A tyrosine on a β-strand sits in the middle of this binding site, with a valine, a lysine and a leucine along the same stretch of chain. The target is a VOC domain-containing protein, possibly just one domain of it, and the binder is a 74-residue miniprotein.

Target sequence: MEKLIHSILAVFPTPNIEETAKYYNEVMGFRMVKYLDVKEPHICLYRDRVEIILTKANSEKIYTNRELYGYGEDSYFITDNQEALQNEFISKGAKIVRPLHITDYNNLEFVLEDIDGRWIAFGMKQK

Starting binder: MTVELVFRSLEALERFFEELEPELAAALKEIIARSKNAVLEVTPDSATLRFEPLESDYERFWRVVRAILERDRQ

Folding the sequences together gives this model.
Amino acid sequence: MEKLIHSILAVFPTPNIEETAKYYNEVMGFRMVKYLDVKEPHICLYRDRVEIILTKANSEKIYTNRELYGYGEDSYFITDNQEALQNEFISKGAKIVRPLHITDYNNLEFVLEDIDGRWIAFGMKQK
Amino acid sequence: MTVELVFRSLEALERFFEELEPELAAALKEIIARSKNAVLEVTPDSATLRFEPLESDYERFWRVVRAILERDRQ
């Protein structure tokens, strides 16, 4: 049977696409492709199977799920290399807001806060 | 449209092209060779390949980028 939905990518609005892209590159090891001198400039971030599109926000502040709804992370990246990733991110200066732990729903995960205040979880269900 | 491919080092840029399938690498190199204002800027902290693809190459460029990403999903 043919797949009709092939993948998903995240669209992250940010006050400054170049500043946020630099953070993702230096701290989290994403490479980037910048599309500049166009009506809607944007930067695409790539690492492994993950793609993020950074778009210019109309606000200097990014409001997060915690702030608007009182609960949740803003994104969840699937990985079974949680410890190695956390160590890499810490060595590059990441702000770890929830160190690696097992959740009530049996995920092994950690959570970092990016330059714009987003909480991004990295994890996977344990079995 | 100005495109910048940004790598952490010249070595990372070279490895990226070496690890591409030959057809994808050739297509990407051709798009860059046909482009305007191509320049490679290397600093201690980065290597940036900047170029302005011809509008006639936009669709092909998008397809090459998507193909590279789809290969990584294997």

The binder lays its first strand alongside the target's Met32 to Leu36, while its third helix reaches Tyr35, Tyr46 and nearby charged residues. Every structure and outcome here is computed by a model, not measured. Each design makes substitutions in the parent, the best binder so far, and is compared with it.

## Both ends of the chain

Q: What does M1F+E4D+R8M+R73E do? The binder's Met1 touches the target's Tyr35 and Val38. Glu4 pairs backbones and forms a salt bridge with Lys34, and touches Leu36. Arg8 hydrogen-bonds to the Asn25 backbone, close to Lys92, and Arg73 rests against Arg49.

A: The combination is predicted to weaken binding, and the model cannot place it reliably. The shorter aspartate may struggle to reach the target's Lys34, but no single substitution can be blamed.

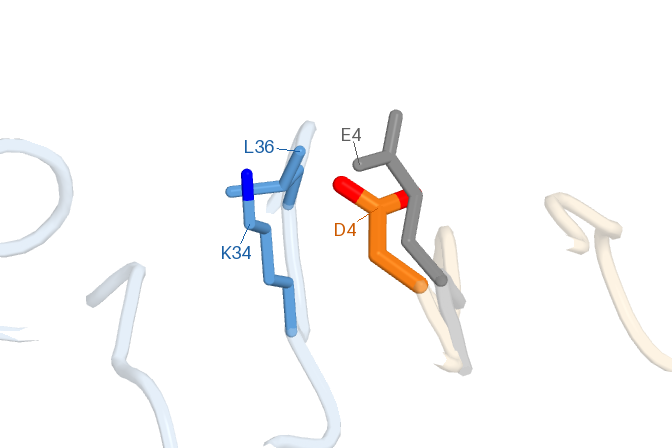
E4D overlaid on the parent's pose near Lys34 and Leu36, with the old side chain gray, the new one orange and target residues blue. Dashes in these pictures mark polar contacts in a single prediction; the text follows the consensus of the predictions, so the two can differ.

## The last residue

Q: The binder's Gln74 has no consistent partner on the target. How does Q74Y fare?

A: It is predicted to be neutral. The tyrosine only grazes the target's Arg49, probably too lightly to matter.

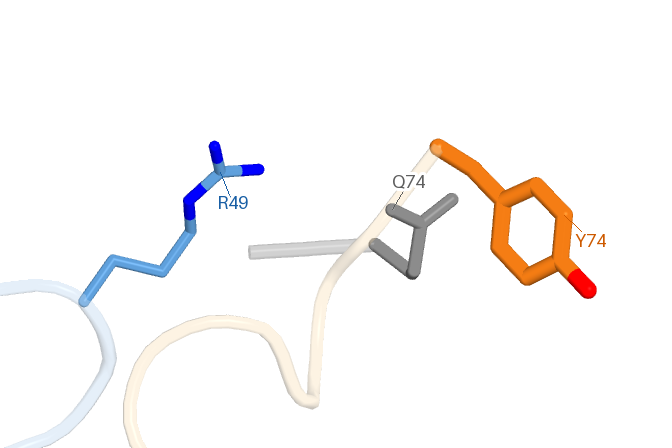
Q74Y beside the target's Arg49.

## Tyrosine at 72

Q: What happens with D72Y, where the binder's aspartate forms a salt bridge with the target's Arg31?

A: This design is less likely to bind, by the model, and its pose is uncertain. Tyrosine cannot keep the charge pair, though the trouble may lie in accommodating its large, rigid ring.

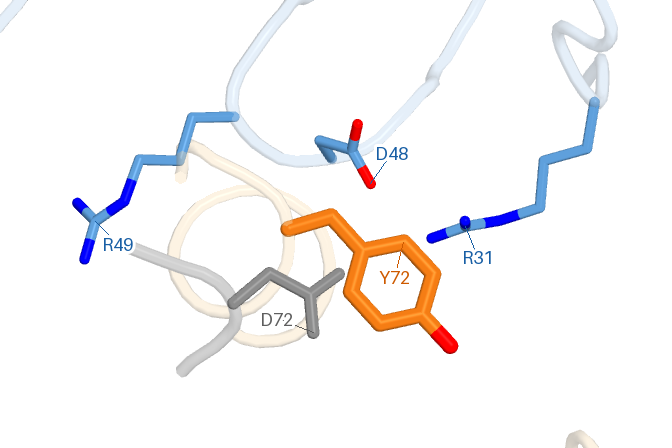
D72Y overlaid on the parent's pose, with the target's Arg31, Asp48 and Arg49.

## A charge at 69

Q: The binder's Leu69 leans on the target's Tyr46. What comes of L69E?

A: Predicted binding holds steady. Glutamate still touches Tyr46 and adds a salt bridge to the target's Arg31, while the binder's Arg66 loses its bridge to Glu51. The gain and loss may cancel.

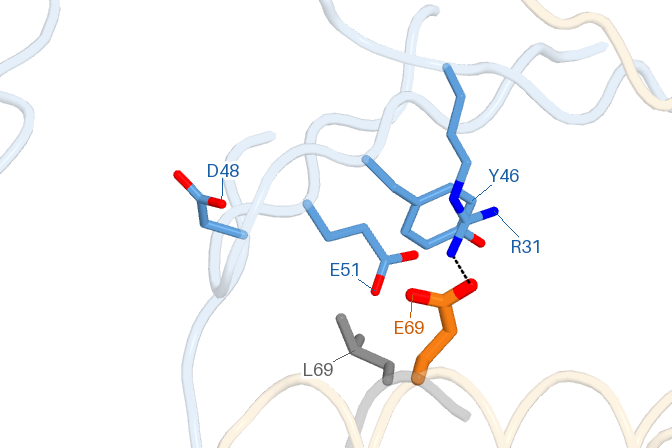
L69E among the target's Arg31, Tyr46, Asp48 and Glu51.

## Serine at 2

Q: The binder's Thr2 pairs backbones with the target's Leu36, hydrogen-bonds to Asp37 and nestles against both. What does T2S do?

A: It is predicted to be deleterious, leaving no dependable pose. Serine keeps the hydroxyl but lacks the methyl group, which probably supplies packing and, through β-branching, favors an extended strand.

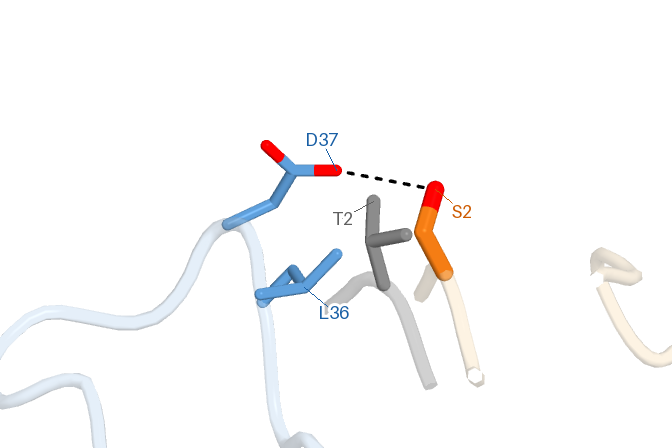
T2S next to the target's Leu36 and Asp37.

## Isoleucine at 72

Q: How does D72I compare, replacing the binder's salt-bridge partner for the target's Arg31 with a hydrophobic residue?

A: The prediction is neutral. The binder adopts a different pose, in which Ile72 has no regular target contact. The salt bridge therefore looks dispensable, although the shift complicates the comparison.

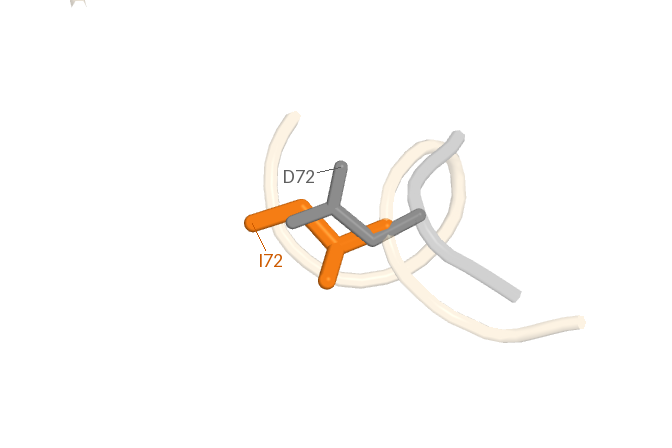
D72I with the parent overlaid on the new pose, and no target residue near enough to draw.

## Phenylalanine at 3

Q: The binder's Val3 sits against the target's Tyr35. What is the effect of V3F?

A: The model predicts weaker binding and settles on no clear arrangement. Valine is compact and suits a strand, whereas a ring may crowd Tyr35.

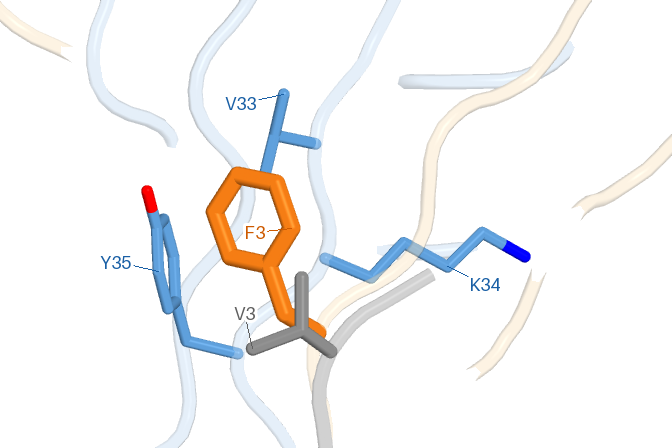
V3F overlaid on the parent's pose, by the target's Val33, Lys34 and Tyr35.

## The first residue

Q: What about M1F alone, where the binder's methionine touches the target's Tyr35 and Val38?

A: It is predicted to be neutral, though the pose is doubtful. A chain end may have room for either hydrophobic side chain, so the first design's decline probably involved its other substitutions.

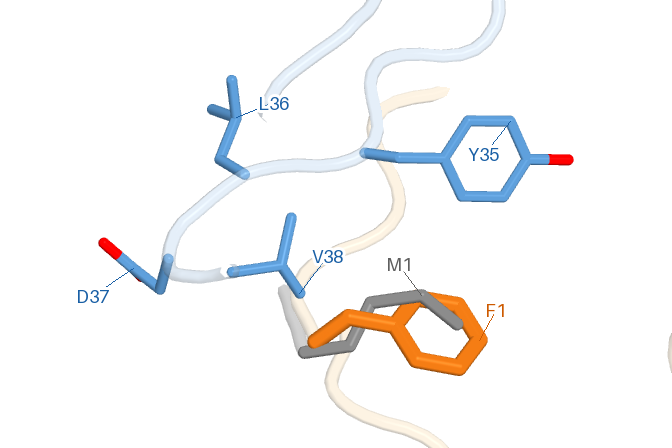
M1F overlaid on the parent's pose, along the target's Tyr35, Leu36, Asp37 and Val38.

## Across the fold

Q: How does A27E+K36P+T43S+V65F fare? The binder's Ala27, Lys36 and Thr43 have no lasting target contacts, and Val65 just brushes the target's Tyr35 and Tyr46.

A: The design is about as likely to bind as the parent, by the model. Its placement is unreliable, so contacts cannot explain the result.

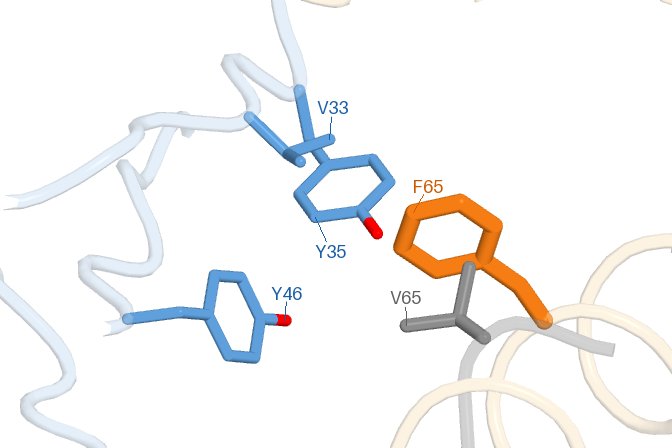
V65F near the target's Val33, Tyr35 and Tyr46.

## Strand and helix together

Q: What does L5I+V65F+I68L+D72R do? The binder's Leu5 touches the target's Val33, Val65 skims Tyr35 and Tyr46, Ile68 has no consistent partner, and Asp72 pairs with Arg31.

A: Predicted binding is essentially unchanged, with an uncertain pose. The charge reversal at 72 again suggests that its salt bridge is optional, though the other substitutions could mask a cost.

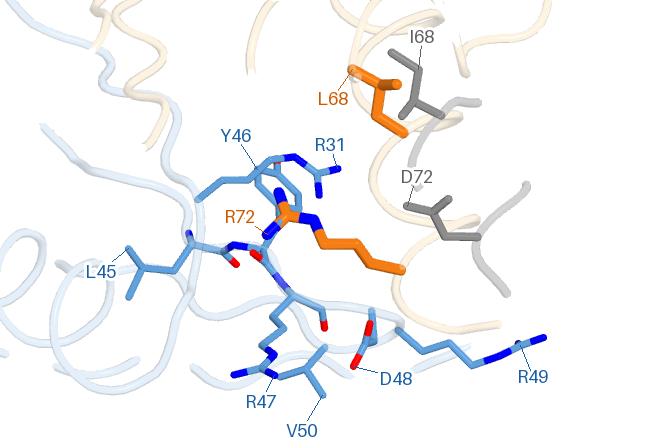
D72R and I68L overlaid on the parent's pose, near the target's Arg31, Tyr46, Asp48 and Arg49.

## Tyrosine at 73

Q: The binder's Arg73 lies against the target's Arg49. What follows from R73Y?

A: The substitution is predicted to be neutral. Tyrosine touches the target's Asp48 and Arg49 and hydrogen-bonds to their backbones. These contacts do not explain the flat result, a reminder that new bonds need not bring a net gain.

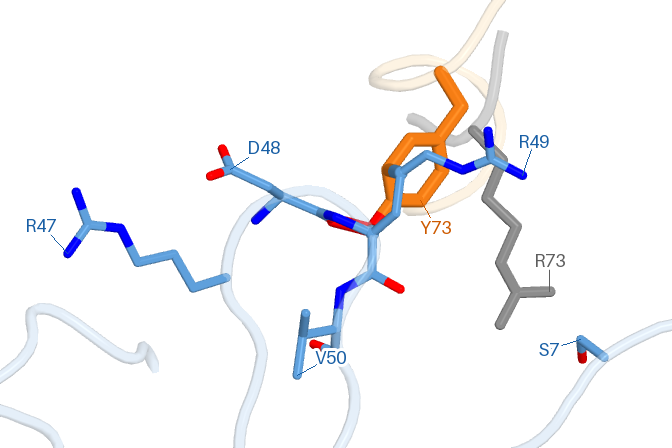
R73Y at the target's Arg47, Asp48, Arg49 and Val50.

## Along the third helix

Q: What happens with W62V+V65K+R73W+Q74E? The binder's Trp62 touches the target's Tyr35, Val65 grazes Tyr35 and Tyr46, Arg73 meets Arg49, and Gln74 has no regular partner.

A: Together they are predicted to be deleterious, and no trustworthy pose emerges. Stripping a large ring from beside Tyr35 or putting a charge in that aromatic patch could be costly, but neither is tested alone.

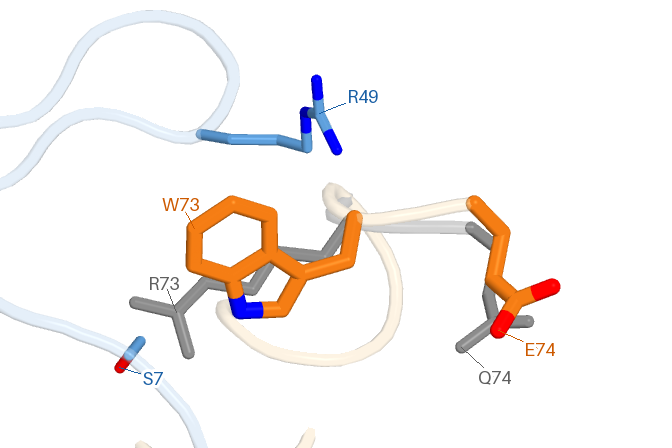
R73W and Q74E near the target's Ser7 and Arg49.

## Tyrosine at 3

Q: How does V3Y do in place of the binder valine that touches the target's Tyr35?

A: By the model, it is less likely to bind, and its position is unresolved. Both aromatics tried here fall short of valine, which points to limited space.

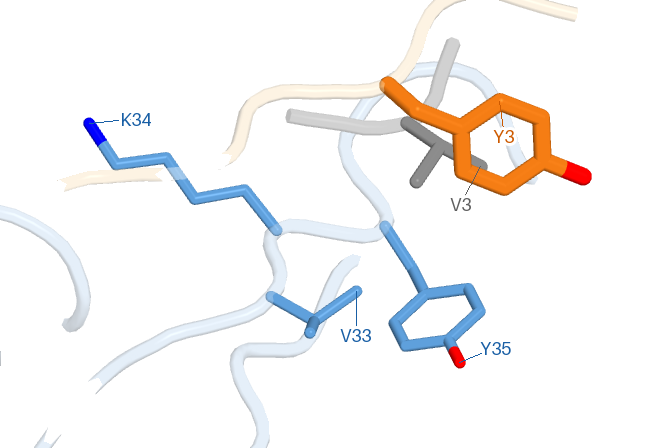
V3Y beside the target's Val33, Lys34 and Tyr35.

## Tryptophan at 6

Q: The binder's Val6 contacts the target's Met32 and Lys34. What does V6W change?

A: The predicted effect is neutral, although the pose is in doubt. Neighboring side chains on a strand alternate faces, so position 6 points opposite to position 3 and may have more room.

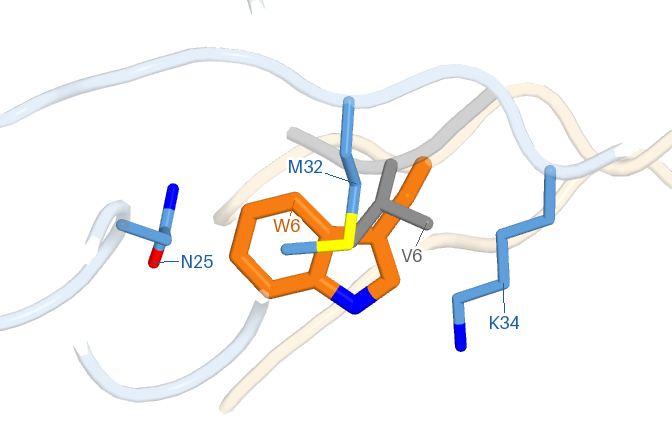
V6W near the target's Asn25, Met32 and Lys34.

## Lysine at 2

Q: What about T2K, at the binder threonine that contacts and hydrogen-bonds to the target's Leu36 and Asp37?

A: It is predicted to weaken binding, and the model offers no firm pose. A possible charge pair with Asp37 apparently does not make up for threonine. Like serine, lysine lacks the β-branch that may steady this strand.

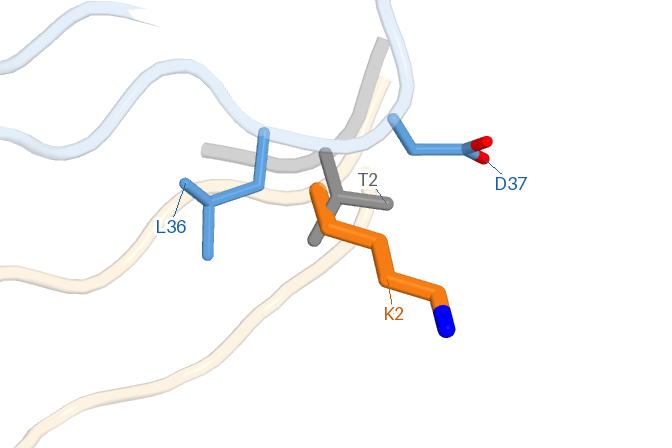
T2K alongside the target's Leu36 and Asp37.

## A hydroxyl at 61

Q: The binder's Phe61 rests against the target's Tyr35. How does F61Y fare?

A: It is predicted to be beneficial and becomes the parent. The ring keeps its contact and gains a hydrogen bond to Tyr35, probably adding a polar anchor with little change in shape. Elsewhere, the binder's Phe16 now touches the target's Arg31, and the binder's Arg66 loses its bridge to Glu51.

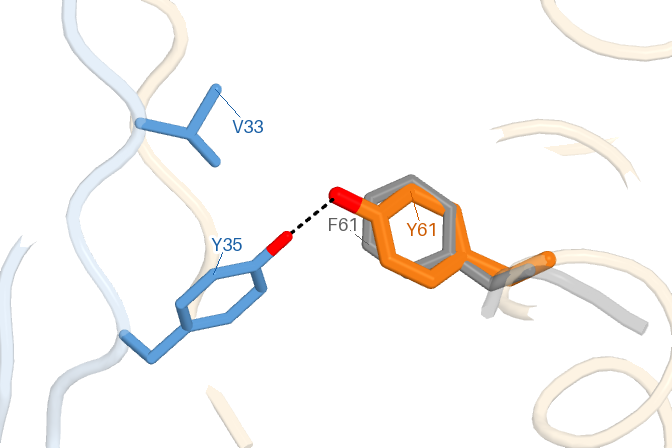
F61Y with the target's Val33 and Tyr35.

## Lysine at 8

Q: In this parent, the binder's Arg8 touches the target's Asn25 and lies near the like-charged Lys92. What does R8K do?

A: The design is more likely to bind, by the model, so R8K joins F61Y in the parent. Lys8 hydrogen-bonds to the Asn25 backbone and is no longer close to Lys92. Since the charge is unchanged, the benefit likely comes from where the smaller side chain places it.

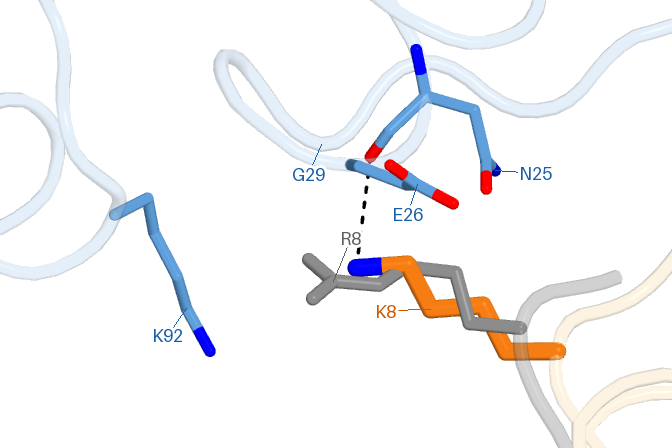
R8K among the target's Asn25, Glu26, Gly29 and Lys92.

## Second strand and third helix

Q: What comes of E41K+V65Y+L69E+Q74Y? The binder's Glu41 has no consistent target contact, Val65 brushes the target's Tyr35 and Tyr46, Leu69 touches Tyr46, and Gln74 grazes Arg49.

A: The set is predicted to strengthen binding, and all four are kept. Tyr65 lies against the target's Val33 and Tyr46 and hydrogen-bonds to Arg31. Glu69 forms a salt bridge with Arg31 while still touching Tyr46. Lys41 has no steady partner, and Tyr74 only skims the target's His6 and Ser7. The binder's Phe7 also gains contact with Arg31, and its Arg73 pairs with Glu51.

L69E and Q74Y were each neutral on the starting binder, making Tyr65 a plausible contributor, but no design isolates it.

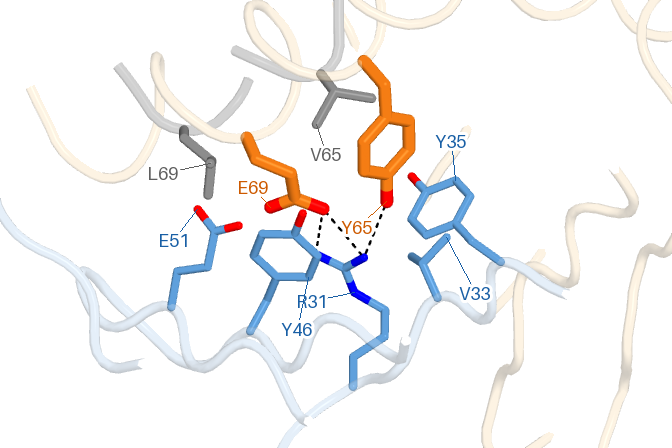
V65Y and L69E with the target's Arg31, Val33, Tyr35, Tyr46 and Glu51.

## What this target wants

The best design carries R8K+E41K+F61Y+V65Y+L69E+Q74Y. Its predicted binding is far stronger than the starting binder's, and its interface is modelled with confidence.

Final binder: MTVELVFKSLEALERFFEELEPELAAALKEIIARSKNAVLKVTPDSATLRFEPLESDYERYWRVYRAIEERDRY

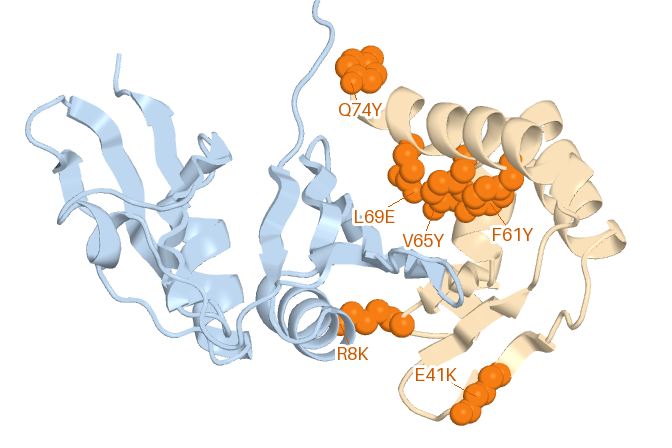
The final complex, with the target pale blue, the binder pale orange and side chains that differ from the start as orange spheres.

The predictions favor a binder strand that pairs backbones with the target's Met32, Lys34 and Leu36. It works best with threonine at 2 and compact valine at 3, with Glu4 reaching the target's Lys34 and Leu5 covering Val33. Just beyond, lysine is preferred to arginine at 8, bonding to the target's Asn25.

On the helix, they favor aromatics that can also hydrogen-bond. The binder's Tyr61 joins Trp62 at the target's Tyr35, and Tyr65 spans Val33, Tyr46 and Arg31. Complementary charges border this patch: the binder's Glu69 meets Arg31, while its Arg66 and Arg73 meet Glu51.

Binder positions 1, 6 and 74 appear tolerant. The predictions argue against serine or lysine at 2, aromatic rings at 3, and tyrosine at 72.